Designing an antibody against dinitrogenase iron-molybdenum cofactor

The target is the Actinomycetaceae protein annotated as dinitrogenase iron-molybdenum cofactor, or possibly one domain of it: MKLAIPVTPDGAVDHRWGRAHNVAVVDIADDDTVSSWDVHEVSWDELHDSGTHGAHHARIVRWLRENAVEAVIVNHCGQGMVNTMQKMGLLIVWDADGDAAVCVDAAVPRIREALQGDVAAG

The starting antibody Fv, with heavy and light chains each numbered sequentially, is: VH: EVQLVESGGGVVQPGGSLRLSCVASGFTFSDYDMNWVRQAPGKGLEWVAFVSYDGNLKYYAESVRGRFTISRDDSKNTVFLQMDSLRPEDTAIYYCAKLLFEYEDDILINYLDHWGQGTLVTVSS VL: QSALTQPASVSGSPGQSITISCTGTTSDILGFVPMSWYQQHPGKAPKAIIFDNSKRPSGISNRFSGSKFGNTASLTISGLQAEDEADYYCAAVWRPGRLLFGGGTKVTVL

Here is the predicted structure of the unmutated complex.
């Protein structure tokens, strides 16, 4: 299971999603342990203002698909991106703050529980 | 013209193995995720397996996980389904299907736009 | 059982409109993801007729229309014709790379 979380250079949660500079792709093994932590320099803070909102959303959608992201862990996120990620079938974990690794560890049980209520478990 | 042609179906005993193939033409195969969907006699459609366009991501229905393996060979425009430890409940027509995934102007396109004719797998003693 | 629940059958007379429901039963994800619909004639492969809840692929008659409200999607066939007699499946990509089908609805033209 792959999660995305925007991060600062100090390993904290970046409060911005659409303007994040770095986003970690975190791979969660079947036993709920972190098997990889790969920080991508996406530079969305620089790219956000270089075109339309639609072009920027398309960039983020392609990145999420290419990295097989199934859930995102954010502090907050603009409603346009929320709508798009939900249509992709992504889970969104809100109000993440502080140490990013701690936020991931806390989010995993919540994500697993939400997916247990899904159609494959029924 | 998009075409998907499945082959490799047949009759096998429980515990046996089969390998299905799906040869694609009429589109850039390496750009698209591919799926297997099955239909037991007189029953509905059941999604079976997924492989991403680059081959790096593979997902399976819980009913086949650990027994079936999806793969692709882009040099042959072919997707495969290796089916091991076959059970009578695996008896079905197996369809290959192309996923159309596009995002433009805040519109997400995400559905199976082309299907093959299917290949029959029968698992009986 | 599928978590996308469809009626087993629906029937109508030629020229009438019929509606097939598809209701998600388990998660908020099904409320947000777009629904697609597939038509299958006996002995034939399925064919996509609706995507993104309400859009038609090229070549699909405007007699087919779709909608979605909350966890319930609907397929409407107006001006029912004998050739519409088929099985109809709703489906969603409810997680990245994972697809779910409804149980299917047999449409009979009387």
């Amino acid at each position: 299971m792959k999660l995305a979380i925007p991060v600062t250079p100090d390993g904290a949660v970046d409060h911005r999603w659409g303007r994040a500079h770095n986003v970690a792709v975190v791979d969660i093994a079947d036993d709920d342990t972190v098997s990889s932590w790969d920080v991508h320099e996406v530079s969305w803070d620089e790219l956000h203002d270089s075109g339309t909102h639609g072009a920027h959303h398309a960039r983020i959608v392609r990145w999420l698909r290419e990295n097989a992201v199934e859930a995102v862990i954010v502090n907050h996120c603009g409603q346009g991106m929320v709508n798009t990620m939900q249509k992709m079938g992504l889970l969104i974990v809100w109000d993440a703050d502080g140490d990013a690794a701690v936020c991931v560890d806390a989010a995993v049980p919540r994500i697993r529980e939400a997916l247990q209520g899904d159609v494959a478990a029924g | 013209e998009v075409q998907l042609v499945e082959s490799g179906g047949g009759v096998v005993q429980p515990g046996g193995s089969l390998r299905l193939s799906c040869v694609a033409s009429g589109f850039t195969f390496s750009d698209y995720d591919m799926n297997w969907v099955r239909q037991a006699p007189g029953k509905g459609l059941e999604w079976v397996a997924f492989v991403s366009y680059d081959g790096n991501l593979k997902y399976y229905a819980e009913s086949v996980r650990g027994r079936f393996t999806i793969s692709r060979d882009d040099s042959k425009n072919t997707v495969f389904l290796q089916m091991d430890s076959l059970r009578p409940e695996d008896t079905a027509i197996y369809y290959c299907a192309k996923l159309l995934f596009e995002y433009e102007d805040d519109i997400l396109i995400n559905y199976l736009d082309h299907w093959g004719q299917g290949t029959l797998v029968t698992v009986s003693s | 059982q599928s978590a996308l629940t469809q009626p087993a059958s629906v029937s109508g007379s030629p020229g009438q409109s019929i509606t097939i429901s598809c209701t998600g039963t388990t998660s908020d994800i099904l409320g947000f993801v777009p629904m697609s619909w597939y038509q299958q004639h006996p002995g034939k492969a399925p064919k996509a007729i609706i995507f993104d809840n309400s859009k038609r692929p090229s070549g699909i008659s405007n007699r087919f229309s779709g909608s979605k409200f909350g966890n319930t999607a609907s397929l409407t066939i107006s001006g029912l014709q004998a050739e519409d007699e088929a099985d109809y499946y709703c489906a969603a990509v409810w997680r990245p790379g994972r697809l779910l089908f409804g149980g299917g609805t047999k449409v009979t033209v009387l």

Every structure and every change in binding here comes from prediction, not measurement.

Round 1. Light Met35 makes no steady contact with the target. What is the expected outcome of light Met35Arg?

Result: Probably improved binding, so this design becomes the parent, the best so far and the base for further mutations. The arginine lies against target Lys87 and the antibody shifts. Heavy Asn110 gains a hydrogen bond to that lysine's backbone, heavy Phe101 reaches target Met88, and light Ile29 meets target Arg110, while light Phe32 and Pro34 leave target Gln86 and Lys87. Since arginine and lysine are both positive, the benefit likely comes from the new seating.

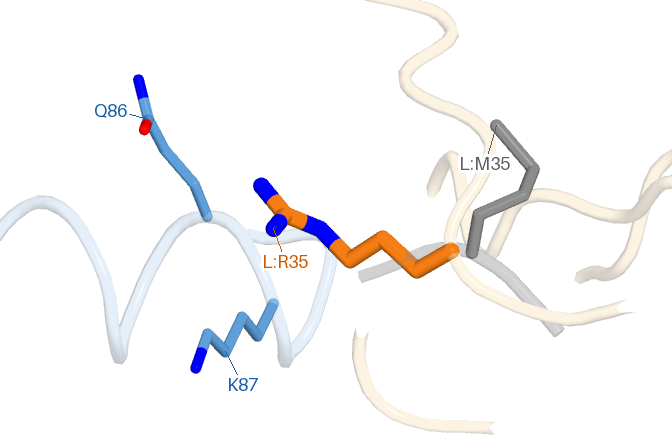
Light Met35Arg near target Gln86 and Lys87, with the old binder laid onto the new pose, the old side chain gray, the new one orange and target residues blue. In every panel, a dashed line is a polar contact in that particular model; only those that persist from model to model count as bonds in the text.

Round 2. Heavy Asn110 hydrogen-bonds to the backbone of target Lys87. If the parent acquires heavy Asn110Asp, which way does binding move?

Result: Sharply downward, most likely. The variant cannot be placed confidently on the target. Aspartate lacks asparagine's hydrogen-bond donor and adds a charge, which may make it a poor partner for this backbone.

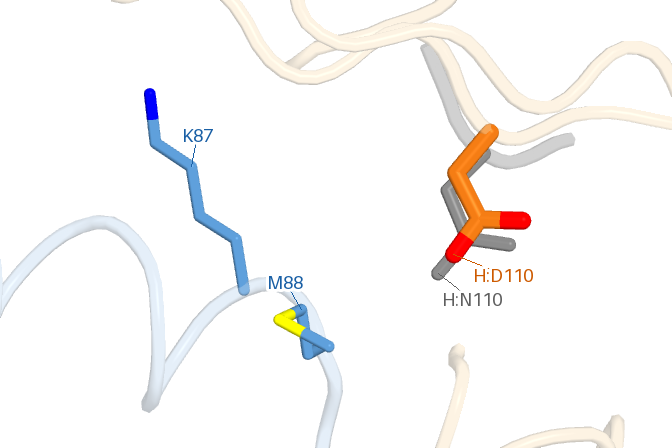
Heavy Asn110Asp with target Lys87 and Met88.

Round 3. Heavy Asp33 forms a salt bridge with target Arg65. Does heavy Asp33Tyr raise, lower or preserve binding?

Result: It greatly lowers predicted binding. No reliable bound arrangement emerges. A bulky, neutral tyrosine cannot replace the charge pair, which probably helps anchor the antibody.

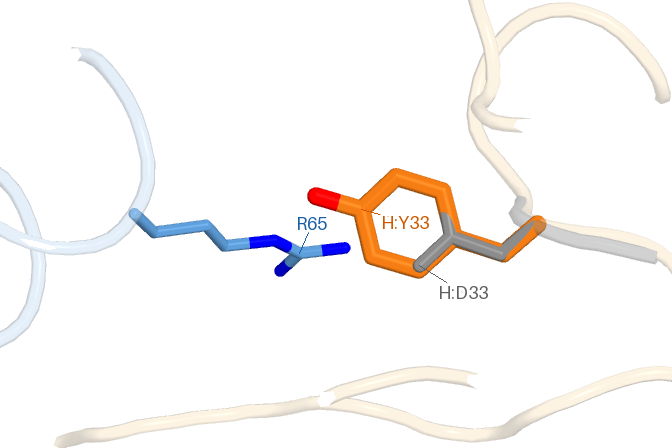
Heavy Asp33Tyr beside target Arg65, with the variant laid onto the parent's pose.

Round 4. Heavy Phe101 rests against target Val61, Arg65 and Met88. How does heavy Phe101Leu alter recognition of the target?

Result: Predicted recognition worsens greatly. Leucine keeps only the Arg65 contact, and heavy Asn110 loses its bond to target Lys87. The broad ring seems to span a patch that the smaller side chain cannot cover.

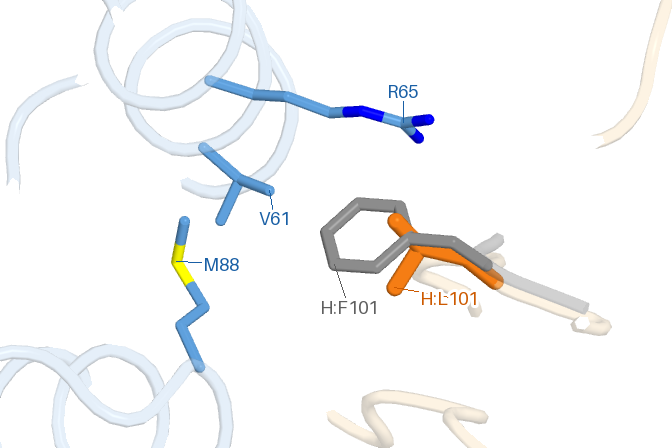
Heavy Phe101Leu among target Val61, Arg65 and Met88.

Round 5. Light Gly31 has no consistent contact with the target. Is light Gly31Ser a favourable change?

Result: Yes, it is predicted to be favourable, and this becomes the parent. Serine has no steady contact either, so contacts do not explain the gain. Replacing a flexible glycine might steady the first light-chain binding loop.

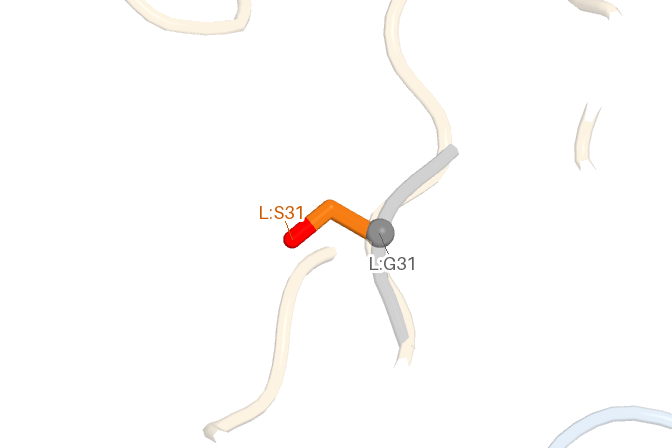
Light Gly31Ser, with no target residue close enough to draw.

Round 6. Heavy Tyr53 leans on target Arg65. What should we expect from heavy Tyr53Asp?

Result: Probably unchanged binding, and the parent keeps tyrosine. Aspartate forms a salt bridge with Arg65, which may only repay the lost ring packing, especially as that arginine already has heavy Asp33 for a partner.

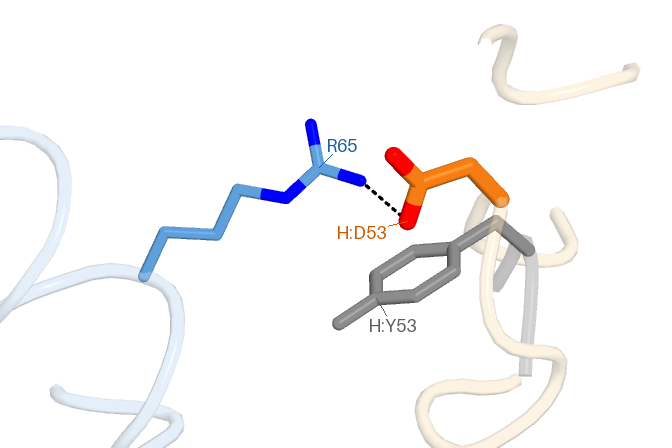
Heavy Tyr53Asp beside target Arg65.

Round 7. Light Pro96 sits against target Glu70 and Gly89. With light Pro96Leu added, where does binding go?

Result: Far downward, the prediction says. Leucine touches target Ala68 and Leu90 and forms a backbone-to-backbone hydrogen bond with target Met88. Light Ile29 gains a similar bond to target Ile92, and heavy Glu62 meets target Ala121. However, heavy Phe101 leaves target Met88 and heavy Asn110 loses its bond to target Lys87. Proline's compact, rigid ring may support a fit worth more than the added contacts.

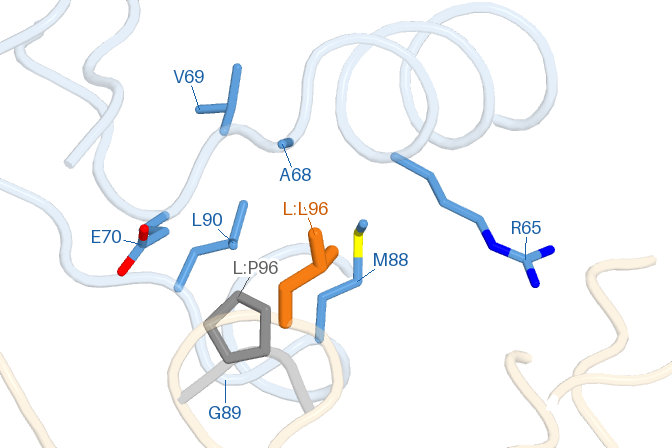
Light Pro96Leu with target residues including Ala68, Glu70, Met88, Gly89 and Leu90.

Round 8. Heavy Tyr103 nestles among target His57, Ala58, Val61 and Thr84. Does heavy Tyr103Phe strengthen, weaken or preserve binding?

Result: It roughly preserves computed binding, and the parent stays. Phenylalanine touches the same residues, suggesting that the ring does most of the work. A salt bridge also appears between light Asp28 and target Arg110, without a clear net benefit.

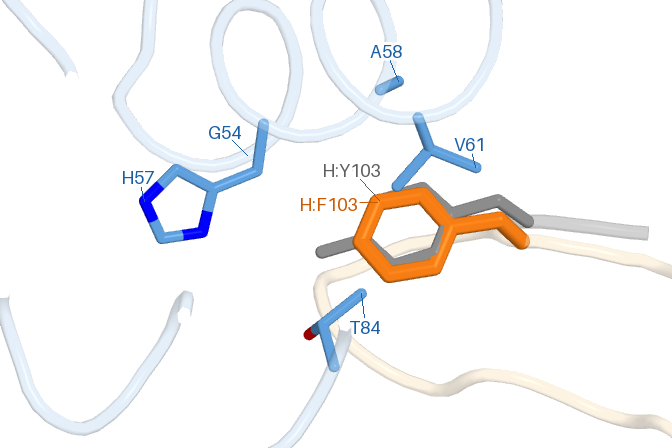
Heavy Tyr103Phe among target Gly54, His57, Ala58, Val61 and Thr84.

Round 9. Heavy Ile107 has no steady partner on the target. What does heavy Ile107Thr do to recognition?

Result: Modelled recognition improves, and this becomes the parent. Threonine only grazes target Lys87, but heavy Tyr103 gains a hydrogen bond to target His57, and light Asp28 pairs with target Arg110. The effect may be indirect, with a smaller, polar residue letting the third heavy-chain loop settle better.

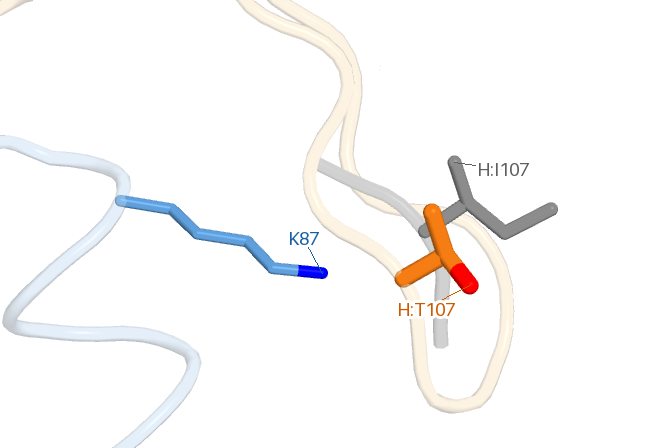
Heavy Ile107Thr near target Lys87.

Round 10. Light Pro96 still touches target Glu70 and Gly89. Is light Pro96Leu favourable in this updated parent?

Result: No, it is predicted to be strongly unfavourable. Leucine meets target Ala68, Val69 and Leu90 and again bonds through its backbone to target Met88. Despite gains at light Ile29 and Trp94, the same heavy Phe101 and Asn110 contacts disappear, strengthening the inference that proline supports the heavy chain's fit.

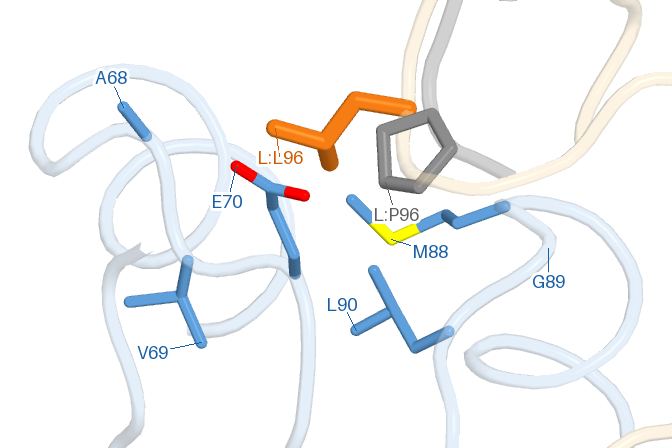
Light Pro96Leu with target Ala68, Val69, Glu70, Met88, Gly89 and Leu90.

Round 11. Light Asp28 makes a salt bridge with target Arg110. What is the expected outcome of light Asp28Gly?

Result: Probably much diminished binding. Glycine loses the bridge and just brushes target Asp118. The antibody shifts, regaining some of its starting light-chain contacts but separating heavy Tyr53, Phe101 and Asn110 from target Arg65, Met88 and Lys87, respectively. Lost charge and added flexibility may both contribute.

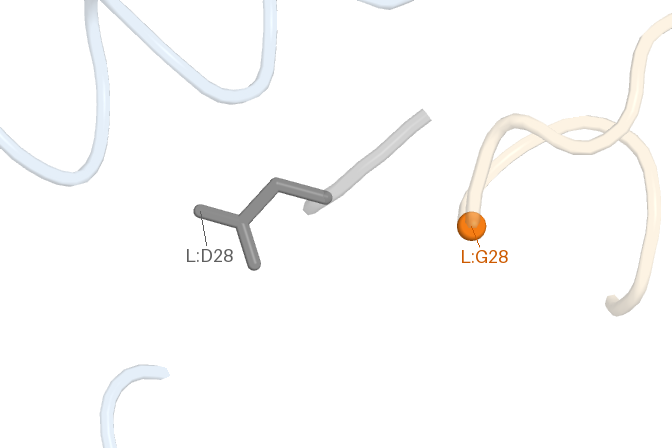
Light Asp28Gly, with the old binder laid onto the new pose and no target residue close enough to draw.

Round 12. Heavy Leu57 rests on target Ala68. If the parent takes on heavy Leu57His, which way does binding move?

Result: Probably nowhere; the prediction stays about flat and leucine is kept. Histidine also rests on Ala68, so this spot appears tolerant. Elsewhere, changes may cancel: heavy Tyr103 loses its hydrogen bond, light Leu30 reaches target Leu115, and the charge of light Arg35 no longer sits close to target Lys87.

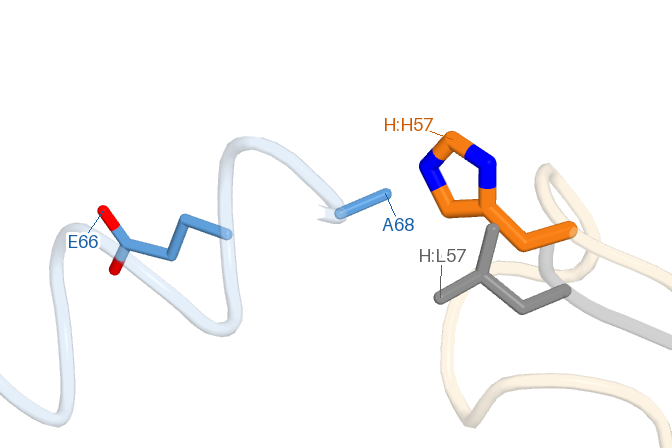
Heavy Leu57His near target Glu66 and Ala68.

Round 13. Heavy Leu108 lies against target Lys87 and Met88. Does heavy Leu108Phe raise, lower or preserve binding?

Result: It lowers predicted binding. Phenylalanine has the same neighbours, so contacts alone do not explain the drop. Its larger, flat ring may fit this surface less well than branched leucine.

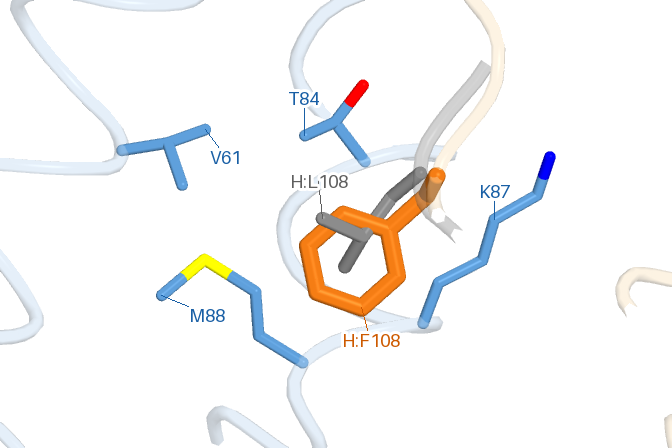
Heavy Leu108Phe with target Val61, Thr84, Lys87 and Met88.

Round 14. The parent's light Asp28 pairs with target Arg110. How does light Asp28Ser alter recognition?

Result: Computed recognition worsens, though less than with glycine. Serine only skims target Leu91. Light Ser27 gains a hydrogen bond to target Asp118, while light Ile29 and Leu30 leave target Ile111 and Leu91. Both replacements remove the salt bridge, suggesting that the negative charge matters.

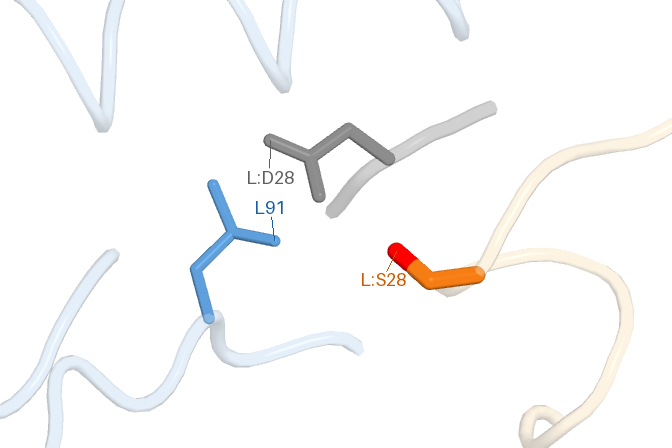
Light Asp28Ser near target Leu91, with the old binder laid onto the new pose.

The best design carries light Met35Arg, light Gly31Ser and heavy Ile107Thr. It has a confidently modelled interface and is predicted to bind far better than the start. Its sequence is: VH: EVQLVESGGGVVQPGGSLRLSCVASGFTFSDYDMNWVRQAPGKGLEWVAFVSYDGNLKYYAESVRGRFTISRDDSKNTVFLQMDSLRPEDTAIYYCAKLLFEYEDDTLINYLDHWGQGTLVTVSS VL: QSALTQPASVSGSPGQSITISCTGTTSDILSFVPRSWYQQHPGKAPKAIIFDNSKRPSGISNRFSGSKFGNTASLTISGLQAEDEADYYCAAVWRPGRLLFGGGTKVTVL

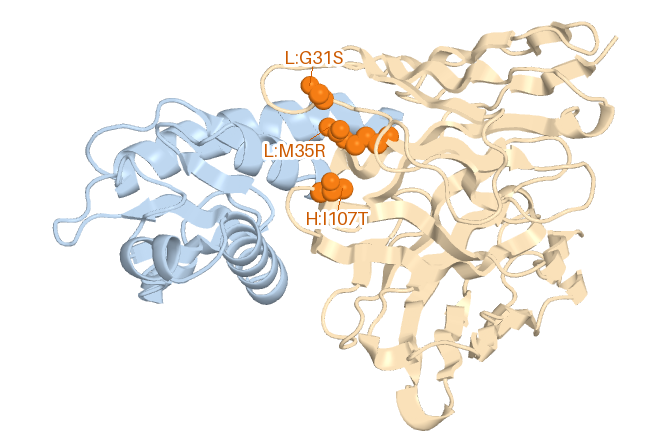
The whole final complex, with the target pale blue, the binder pale orange and side chains that differ from the start as orange spheres.

What does this target want from a binder? The predictions favour a third heavy-chain loop that covers the helical surface around target Val61, Lys87 and Met88. That means aromatic rings at heavy 101 and 103, leucine at heavy 108, and asparagine at heavy 110 to bond to the target backbone. They also favour complementary charges, with heavy Asp33 facing target Arg65 and light Asp28 facing target Arg110. Light Arg95 and Arg98 pair with target Glu70, and light Asp52 with target Lys87, though no mutation tests these pairs.

In supporting positions, the predictions favour light Arg35, Ser31 and Pro96 and heavy Thr107, and they tolerate the substitutions tried at heavy 53, 57 and 103. They advise against removing the charge at heavy 33 or light 28, shrinking heavy 101, enlarging heavy 108, making heavy 110 acidic or putting leucine at light 96. New contacts appear to be a poor trade when they cost the heavy chain its hold on target Lys87 and Met88.